Shaping an antibody against the exposed sheet and tail of ThiS

The binder covered a largely hydrophobic stretch of β-sheet on the thiamine biosynthesis protein ThiS from Bacillales, along with the glycine-rich tail that leaves it. Charged side chains on neighboring loops and a short helix rimmed this surface. Structures and binding changes alike were computed, not measured.

Target: MNLIINGKTVTFGDEIETVEHLLQAQNLHERVVIVELNKNILQKEEHSDACLKDGDILEVVSFVGGG

Starting antibody Fv: VH: QVQLVQSGAEVKKPGSSVKVSCKASGGSLLEHLISWVRQAPGQGLEWMGWIIEKKRMKNYAQKFQGRVIITADESSNTAYMELNSLKSEDTAVYYCAKGPYYDDDDDDDEDDEPSIIWGQGTMVTVSS VL: DIVLTQTPLSLPVSLGDQASISCRSSQSFLDSDGDNALHWYLQKPGQSPKLLIYKVSNRASGVPDRFSGSGSGTDFTLKISRVEAEDLGVYFCSQLYDGPKETFGAGTKLELK

Predicted complex (target, then binder):
């Protein structure tokens, strides 16, 4: 499965089915993030039910602490 | 250091609109999440929406959907919040606030302090 | 949506007192891993809110160690070990990660008796 994440193509195997799986694979599942899937802003509760398909476009934004 | 300076106080009639500006200095606001939050006199804080201009992302609170328009302008380093169809209950101090975000960063510094800066506030009074 | 309920809404104190402020969320938004974006702000009279405590228990830069935060699950507490005049104002809890939204408690006014 090929996804476009933050403007970059990233390839995943069949184990990635949902946004939550994607966040886990990217080590982001424990971070405060904003996810947009195909121009739709997702609530955190929607990550486990938001299914991914080949060619889906995601923007993922994390909060960064100050130094 | 980043500072946010907002436009001055406004007095408006019901049914009109207001557009509050939030100008950043000491850094670009385009790379940040800019929130708009209001506070009615003697009341708590109420989130209105946010913008991340670099990502072309916006989100509005359901209460304000259809009445609020949040924008940003790169050339002036300024964010705007426009609230339409004003009512007396819209009388409040309106704040912009800068929040941080990661832009595809793999760094695992989980305890980093967020860089959160608030503007000075803009009083909007709606009276008939 | 997460609702944050603060108690008390008004907390009269004498200088030098201990103060304790509670924030309760309507649902758990933290698993066992400690990624809880619950923050505390102080808003002094005539000023904008300022970050005081981030992620439950971490003091922001320049915040004195008489301020401490604690809690887990749905129950969070801000404590001031010895109140000073500069601590007077309204304290808000907030959370930043409930989807792409921010939510705030109603505030607790710390004021002199």
């Amino acid at each position: 499965m090929n996804l476009i994440i933050n403007g970059k193509t990233v390839t995943f195997g069949d184990e990635i089915e949902t946004v939550e799986h994607l966040l886990q694979a990217q080590n982001l599942h424990e971070r405060v993030v904003i996810v947009e899937l195909n121009k739709n802003i997702l609530q955190k509760e929607e990550h486990s039910d938001a299914c991914l398909k080949d060619g889906d476009i995601l923007e993922v934004v994390s909060f960064v602490g100050g130094g | 250091q980043v500072q946010l300076v907002q436009s001055g106080a406004e007095v408006k009639k019901p049914g009109s609109s207001v557009k509050v500006s939030c100008k950043a200095s000491g850094g670009s606001l385009l790379e940040h999440l800019i929130s708009w939050v209001r506070q009615a006199p003697g009341q708590g804080l109420e989130w209105m929406g946010w913008i991340i201009e670099k990502k072309r992302m916006k989100n509005y609170a359901q209460k304000f959907q259809g009445r609020v328009i949040i924008t940003a302008d790169e050339s002036s380093n300024t964010a705007y919040m426009e609230l339409n169809s004003l009512k007396s209950e819209d009388t409040a101090v309106y704040y912009c606030a800068k929040g941080p975000y990661y832009d595809d960063d793999d760094d695992d510094d989980e305890d980093d302090e967020p860089s959160i800066i608030w503007g000075q506030g803009t009083m909007v009074t709606v009276s008939s | 949506d997460i609702v944050l309920t603060q108690t008390p809404l008004s907390l009269p104190v004498s200088l030098g007192d201990q103060a304790s402020i509670s924030c309760r969320s309507s649902q758990s938004f933290l698993d066992s891993d400690g990624d809880n974006a619950l923050h505390w702000y102080l808003q002094k009279p005539g000023q904008s809110p300022k970050l005081l405590i981030y992620k439950v228990s971490n003091r922001a830069s320049g915040v004195p160690d008489r301020f401490s935060g604690s809690g887990s699950g749905t129950d969070f507490t801000l404590k001031i070990s010895r109140v000073e005049a500069e601590d007077l104002g309204v304290y808000f809890c907030s959370q930043l990660y409930d989807g792409p939204k921010e939510t705030f408690g109603a505030g607790t006014k710390l004021e002199l008796k």

Numbering runs sequentially along each chain. Antibody residues are labeled heavy or light, and unlabeled ones belong to the target. Each mutant was compared with the parent sequence, the best design up to that point.

1. Heavy tyrosine 101, in CDR-H3, packed against Val61 and Phe63 and was changed to phenylalanine. Versus the parent sequence, this mutant was predicted to bind tighter, and it became the new parent. The ring only grazed Val61, Ser62 and Phe63, but heavy Glu110 gained a salt bridge with Arg31 and a hydrogen bond to Ser62. Shedding the hydroxyl may have suited this greasy patch and let the loop resettle.

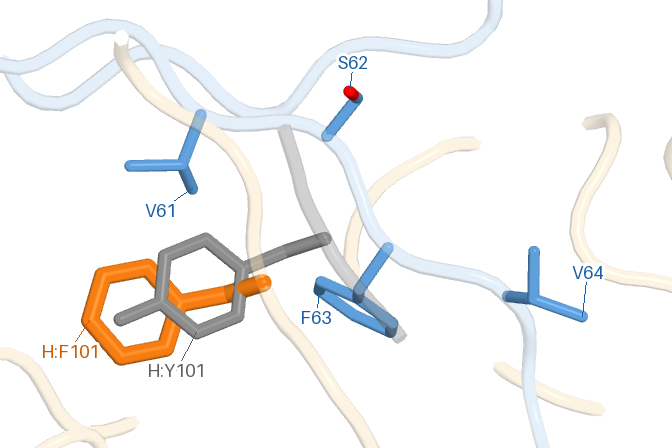
Heavy tyrosine 101 to phenylalanine near Val61, Ser62 and Phe63, with the old side chain gray, the new one orange and target residues blue. The close-ups each come from a single predicted structure, whose polar contacts are dashed; a bond that most other predictions lack is treated as absent in the text.

2. Heavy serine 35, which sat in CDR-H1 against the terminal Gly67, became tyrosine. The mutant was predicted to underperform the parent by a wide margin. No reliable pose emerged, perhaps because the ring needed far more room than serine had.

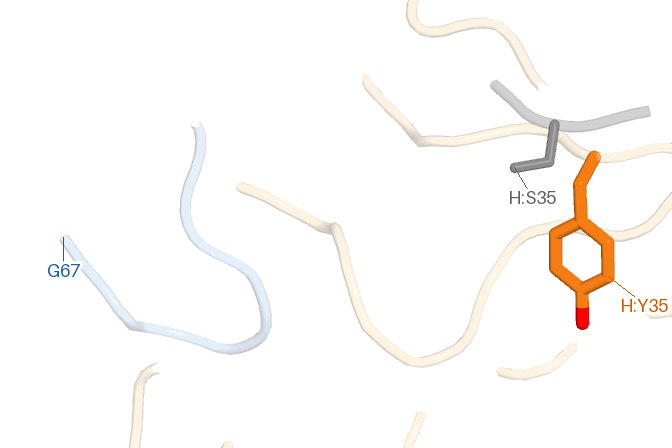
Heavy serine 35 to tyrosine, with Gly67.

3. Heavy tyrosine 102, whose backbone hydrogen-bonded to that of Ser62, was changed to phenylalanine. The computed verdict was detrimental. The backbone bond survived and the ring leaned on Val64, while light His39 lost its hold there. These contacts did not clearly explain the decline.

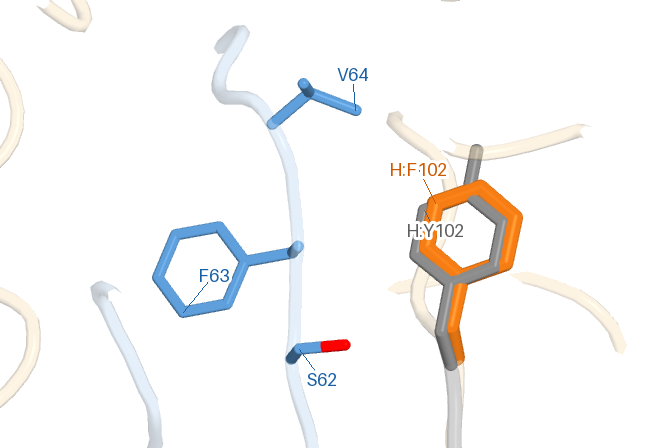
Heavy tyrosine 102 to phenylalanine, with Ser62, Phe63 and Val64.

4. Light leucine 96, a CDR-L3 residue resting on Phe63 and Gly65, became serine. Mutant and parent were expected to bind about equally, so the leucine stayed. Serine only brushed the target, but light Glu102 moved against Phe63, possibly making up the difference.

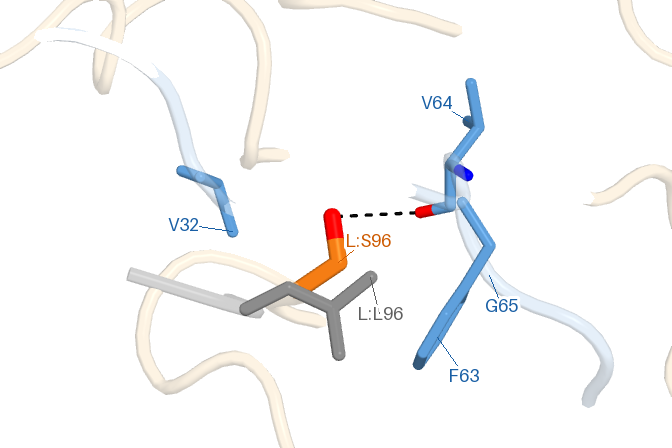
Light leucine 96 to serine, with Val32, Phe63, Val64 and Gly65.

5. Light glycine 99, which skimmed Val32, Val33 and Ile34, was changed to aspartate. This mutant fell short of the parent in predicted binding. The aspartate met Gln43 and Lys44 and hydrogen-bonded to the Lys44 backbone, but it also lay near Glu45. Repulsion between the two acids may have outweighed the gains.

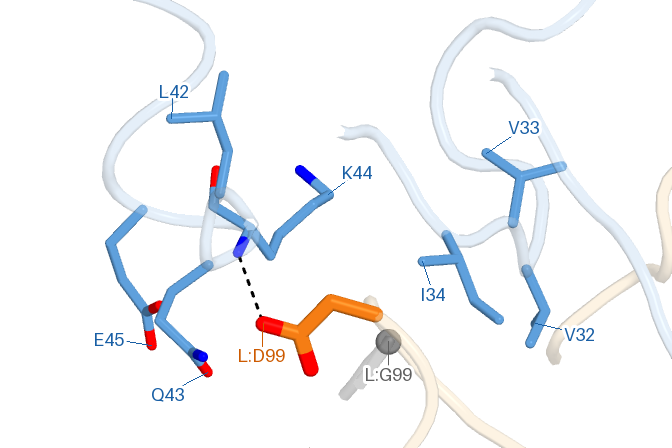
Light glycine 99 to aspartate, with Val32, Ile34, Gln43, Lys44 and Glu45.

6. Light proline 100, nestled against Ile34, Ile41 and Gln43, became tyrosine. The model judged this severely detrimental and could not place the antibody with confidence. A large, rigid ring probably did not fit the space.

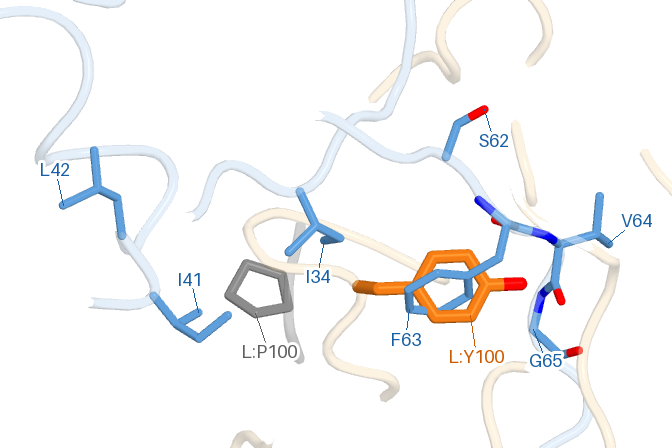
Light proline 100 to tyrosine, laid onto the parent's pose, with Ile34, Ile41 and Phe63.

7. Light tyrosine 97, which lay against Lys44, was changed to lysine. Predicted binding was weaker than the parent's. The lysine formed a salt bridge with Glu45, but such an exposed ion pair may have been worth less than the ring's packing.

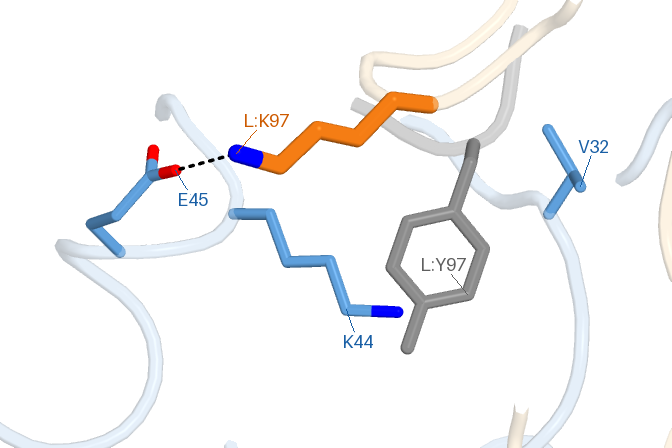
Light tyrosine 97 to lysine, with Val32, Lys44 and Glu45.

8. Three substitutions came together: heavy asparagine 59 to glutamine, heavy phenylalanine 101 to leucine and light tyrosine 97 to proline. The old residues had, respectively, packed on Ile41, grazed Val61 through Phe63, and rested on Lys44. The mutant was predicted to trail far behind the parent. No dependable pose was found, and no single substitution could be blamed.

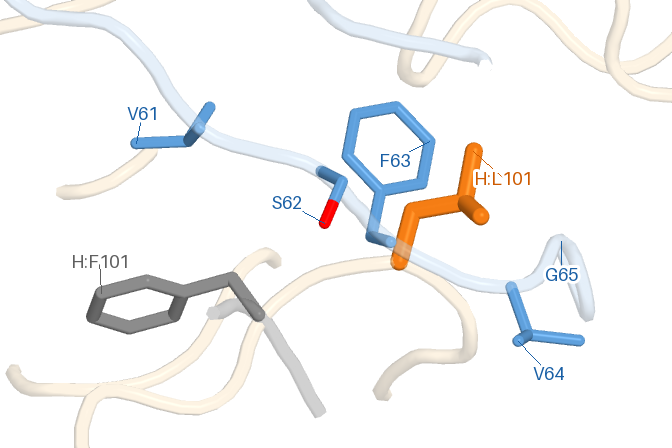
Heavy phenylalanine 101 to leucine, laid onto the parent's pose, with Val61 through Gly65.

9. This mutant combined heavy proline 100 to lysine, heavy aspartate 108 to tyrosine and light serine 32 to glycine. The proline had skimmed Ser62 through Val64, the aspartate had no lasting contact, and the serine had brushed Glu30. The computed verdict was beneficial, and all three were carried forward. Heavy Tyr108 packed against Arg31 and Ser62, and heavy Asp105 replaced heavy Glu110 as Arg31's salt-bridge partner. The lysine and glycine made little or no contact. The ring's added packing was a plausible cause, though never tested alone.

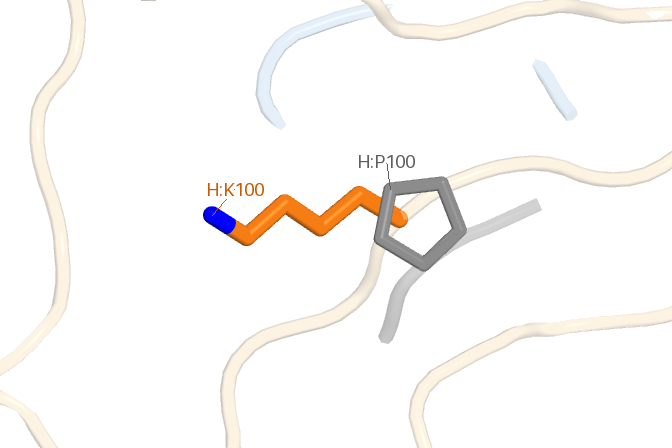
Heavy proline 100 to lysine, with no target residue close enough to be drawn.

10. Light proline 100, now against Ile41 and Gln43, was changed to leucine. Predicted binding was about the same, and the proline was kept. Leucine held both contacts and added Ile34, while light Leu96 lost Phe63. The site apparently accepted a moderate aliphatic side chain without rewarding it.

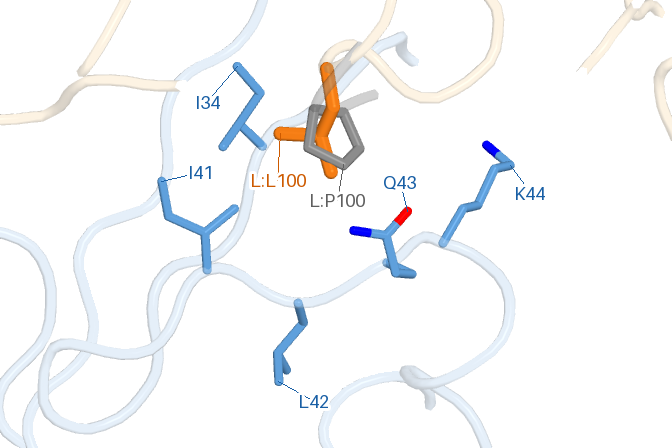
Light proline 100 to leucine, with Ile34, Ile41 and Gln43.

11. Heavy lysine 55 to threonine came with heavy aspartate 105 to glycine and light glycine 34 to aspartate. The lysine, in CDR-H2, had paired with Glu59, hydrogen-bonded to Asn6 and lain on Val61; the aspartate had paired with Arg31; the glycine had grazed Glu30. The mutant was expected to underperform the parent severely. Both salt bridges vanished, and light Asp34 put a negative charge beside Glu30. Any or all of these changes could have contributed.

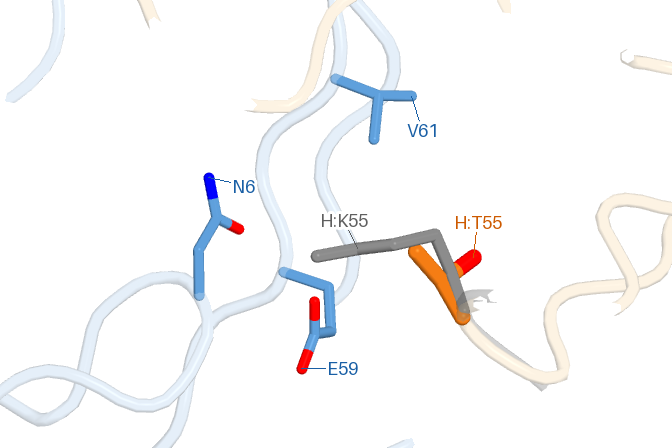
Heavy lysine 55 to threonine, with Asn6, Glu59 and Val61.

12. Heavy phenylalanine 101, by now settled on Val61 and Phe63, became serine. The model rated the substitution detrimental. Serine reached Phe63 but not Val61, which heavy Met57 also lost. A small polar side chain likely covered too little of this hydrophobic patch.

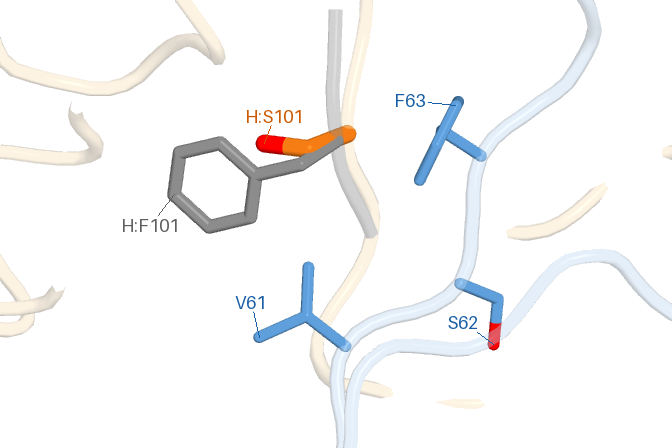
Heavy phenylalanine 101 to serine, with Val61, Ser62 and Phe63.

13. Heavy glycine 99, at the base of CDR-H3 and in faint contact with Gly66, was changed to leucine. The mutant was predicted to bind tighter and took over as parent. Leucine packed against Phe63, and heavy Tyr108 extended to Val64. Burying more of the target's ring probably outweighed the contacts lost at Val61, Gly66 and Gly67.

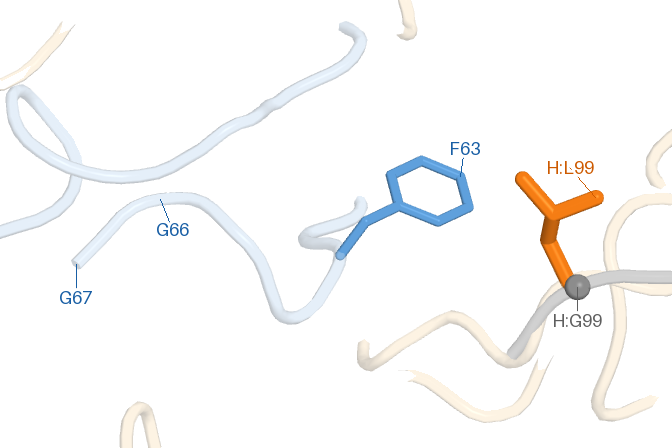
Heavy glycine 99 to leucine, with Phe63, Gly66 and Gly67.

14. Heavy lysine 55, engaged with Asn6, Glu59 and Val61, became arginine. In the prediction, the mutant underperformed the parent. Arginine kept all three partners, but heavy Asp103 lost its hydrogen bond to Asn6 and heavy Asp105 its salt bridge with Arg31. The bulkier head group may have nudged CDR-H3 aside.

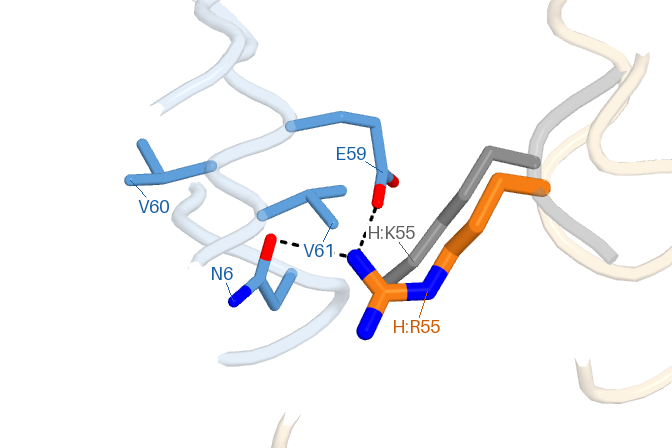
Heavy lysine 55 to arginine, with Asn6, Glu59 and Val61.

15. Heavy leucine 99 to arginine was joined by heavy aspartate 112 to glutamate and light proline 100 to leucine. The old residues had touched Phe63, Val64, and Ile41 with Gln43, respectively. The computed effect was inconsequential, and none was kept. The arginine lay on Phe63 and Gly67, the glutamate stayed on Val64, and light Leu100 met Ile34 and Phe63. The light chain gained tail contacts while heavy Lys55 lost Asn6, so gains and losses may have canceled.

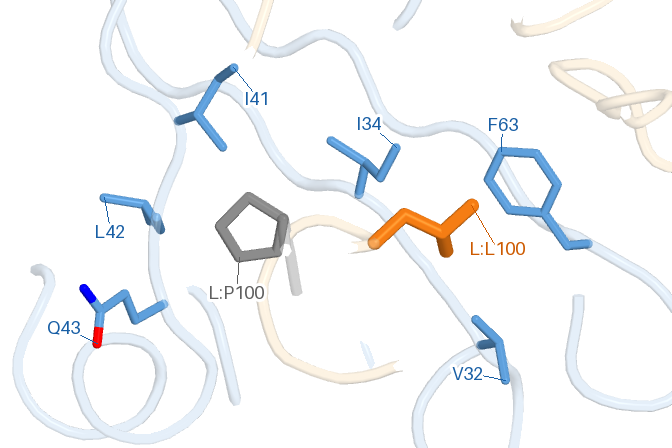
Light proline 100 to leucine, with Ile34, Ile41, Gln43 and Phe63.

16. Heavy lysine 100, which only brushed Ser62 and Phe63, was changed to aspartate. Against the parent, predicted binding weakened. The aspartate hardly met the target, and neighboring heavy Leu99 came off Phe63. Another negative charge may have reshaped an already very acidic loop.

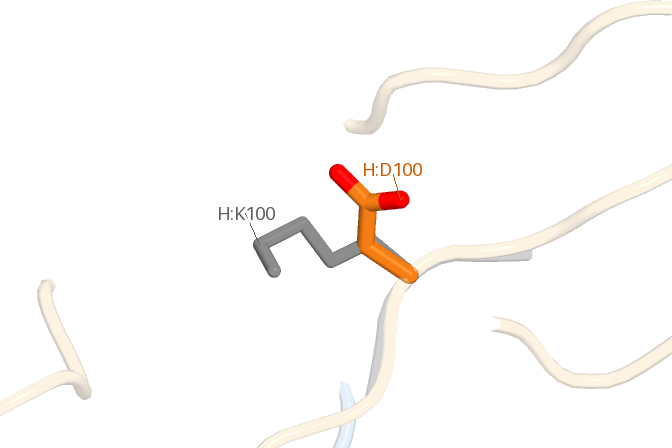
Heavy lysine 100 to aspartate, with no target residue close enough to be drawn.

17. Heavy tryptophan 50, resting on Ile34 from CDR-H2, became tyrosine. The mutant was expected to underperform the parent. Tyrosine kept Ile34, but heavy Met57 lost Ile41, heavy Lys55 lost Asn6 and light Leu96 lost Phe63. The larger indole may have supported the surrounding packing.

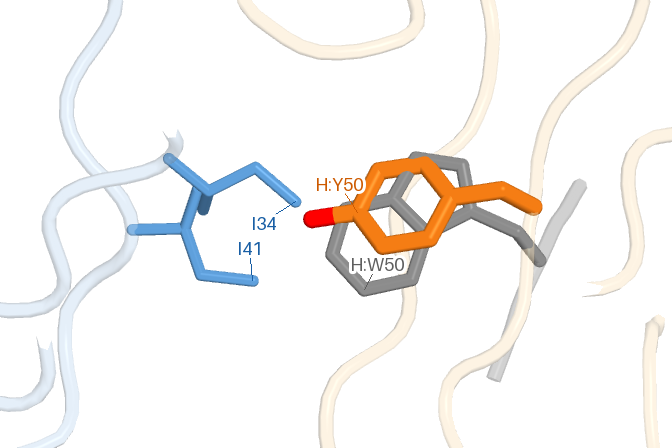
Heavy tryptophan 50 to tyrosine, with Ile34 and Ile41.

The best design overall was mutant 13, predicted to bind far better than the starting antibody, with a confidently modeled interface. It carried heavy Leu99, Lys100, Phe101 and Tyr108, plus light Gly32.

Final design: VH: QVQLVQSGAEVKKPGSSVKVSCKASGGSLLEHLISWVRQAPGQGLEWMGWIIEKKRMKNYAQKFQGRVIITADESSNTAYMELNSLKSEDTAVYYCAKLKFYDDDDDYDEDDEPSIIWGQGTMVTVSS VL: DIVLTQTPLSLPVSLGDQASISCRSSQSFLDGDGDNALHWYLQKPGQSPKLLIYKVSNRASGVPDRFSGSGSGTDFTLKISRVEAEDLGVYFCSQLYDGPKETFGAGTKLELK

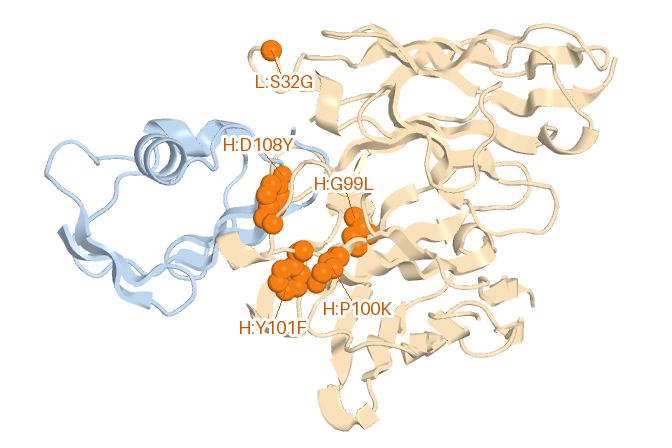
The final complex, with the target pale blue, the binder pale orange and side chains that differ from the start as orange spheres.

The predictions favored hydrophobic cover for Val61 and Phe63. Heavy 101 did best as phenylalanine, and heavy 99 gained from leucine, joining heavy Leu33 and light Leu96 around Phe63. Ile34 was better served by tryptophan than tyrosine at heavy 50. Heavy 102, backbone-bonded to Ser62, preferred tyrosine, and heavy Tyr108, adopted as part of a trio, spanned Arg31, Ser62 and Val64.

At the rim, the favored design paired heavy Lys55 with Glu59, where arginine was no substitute, and heavy Asp105 with Arg31. Light 97 did better packing a tyrosine on Lys44 than offering a lysine to Glu45, and light 100 took proline or leucine. The predictions argued against tyrosine at heavy 35 or light 100, serine at heavy 101, aspartate at heavy 100, and new acids beside Glu45 or, less certainly, Glu30.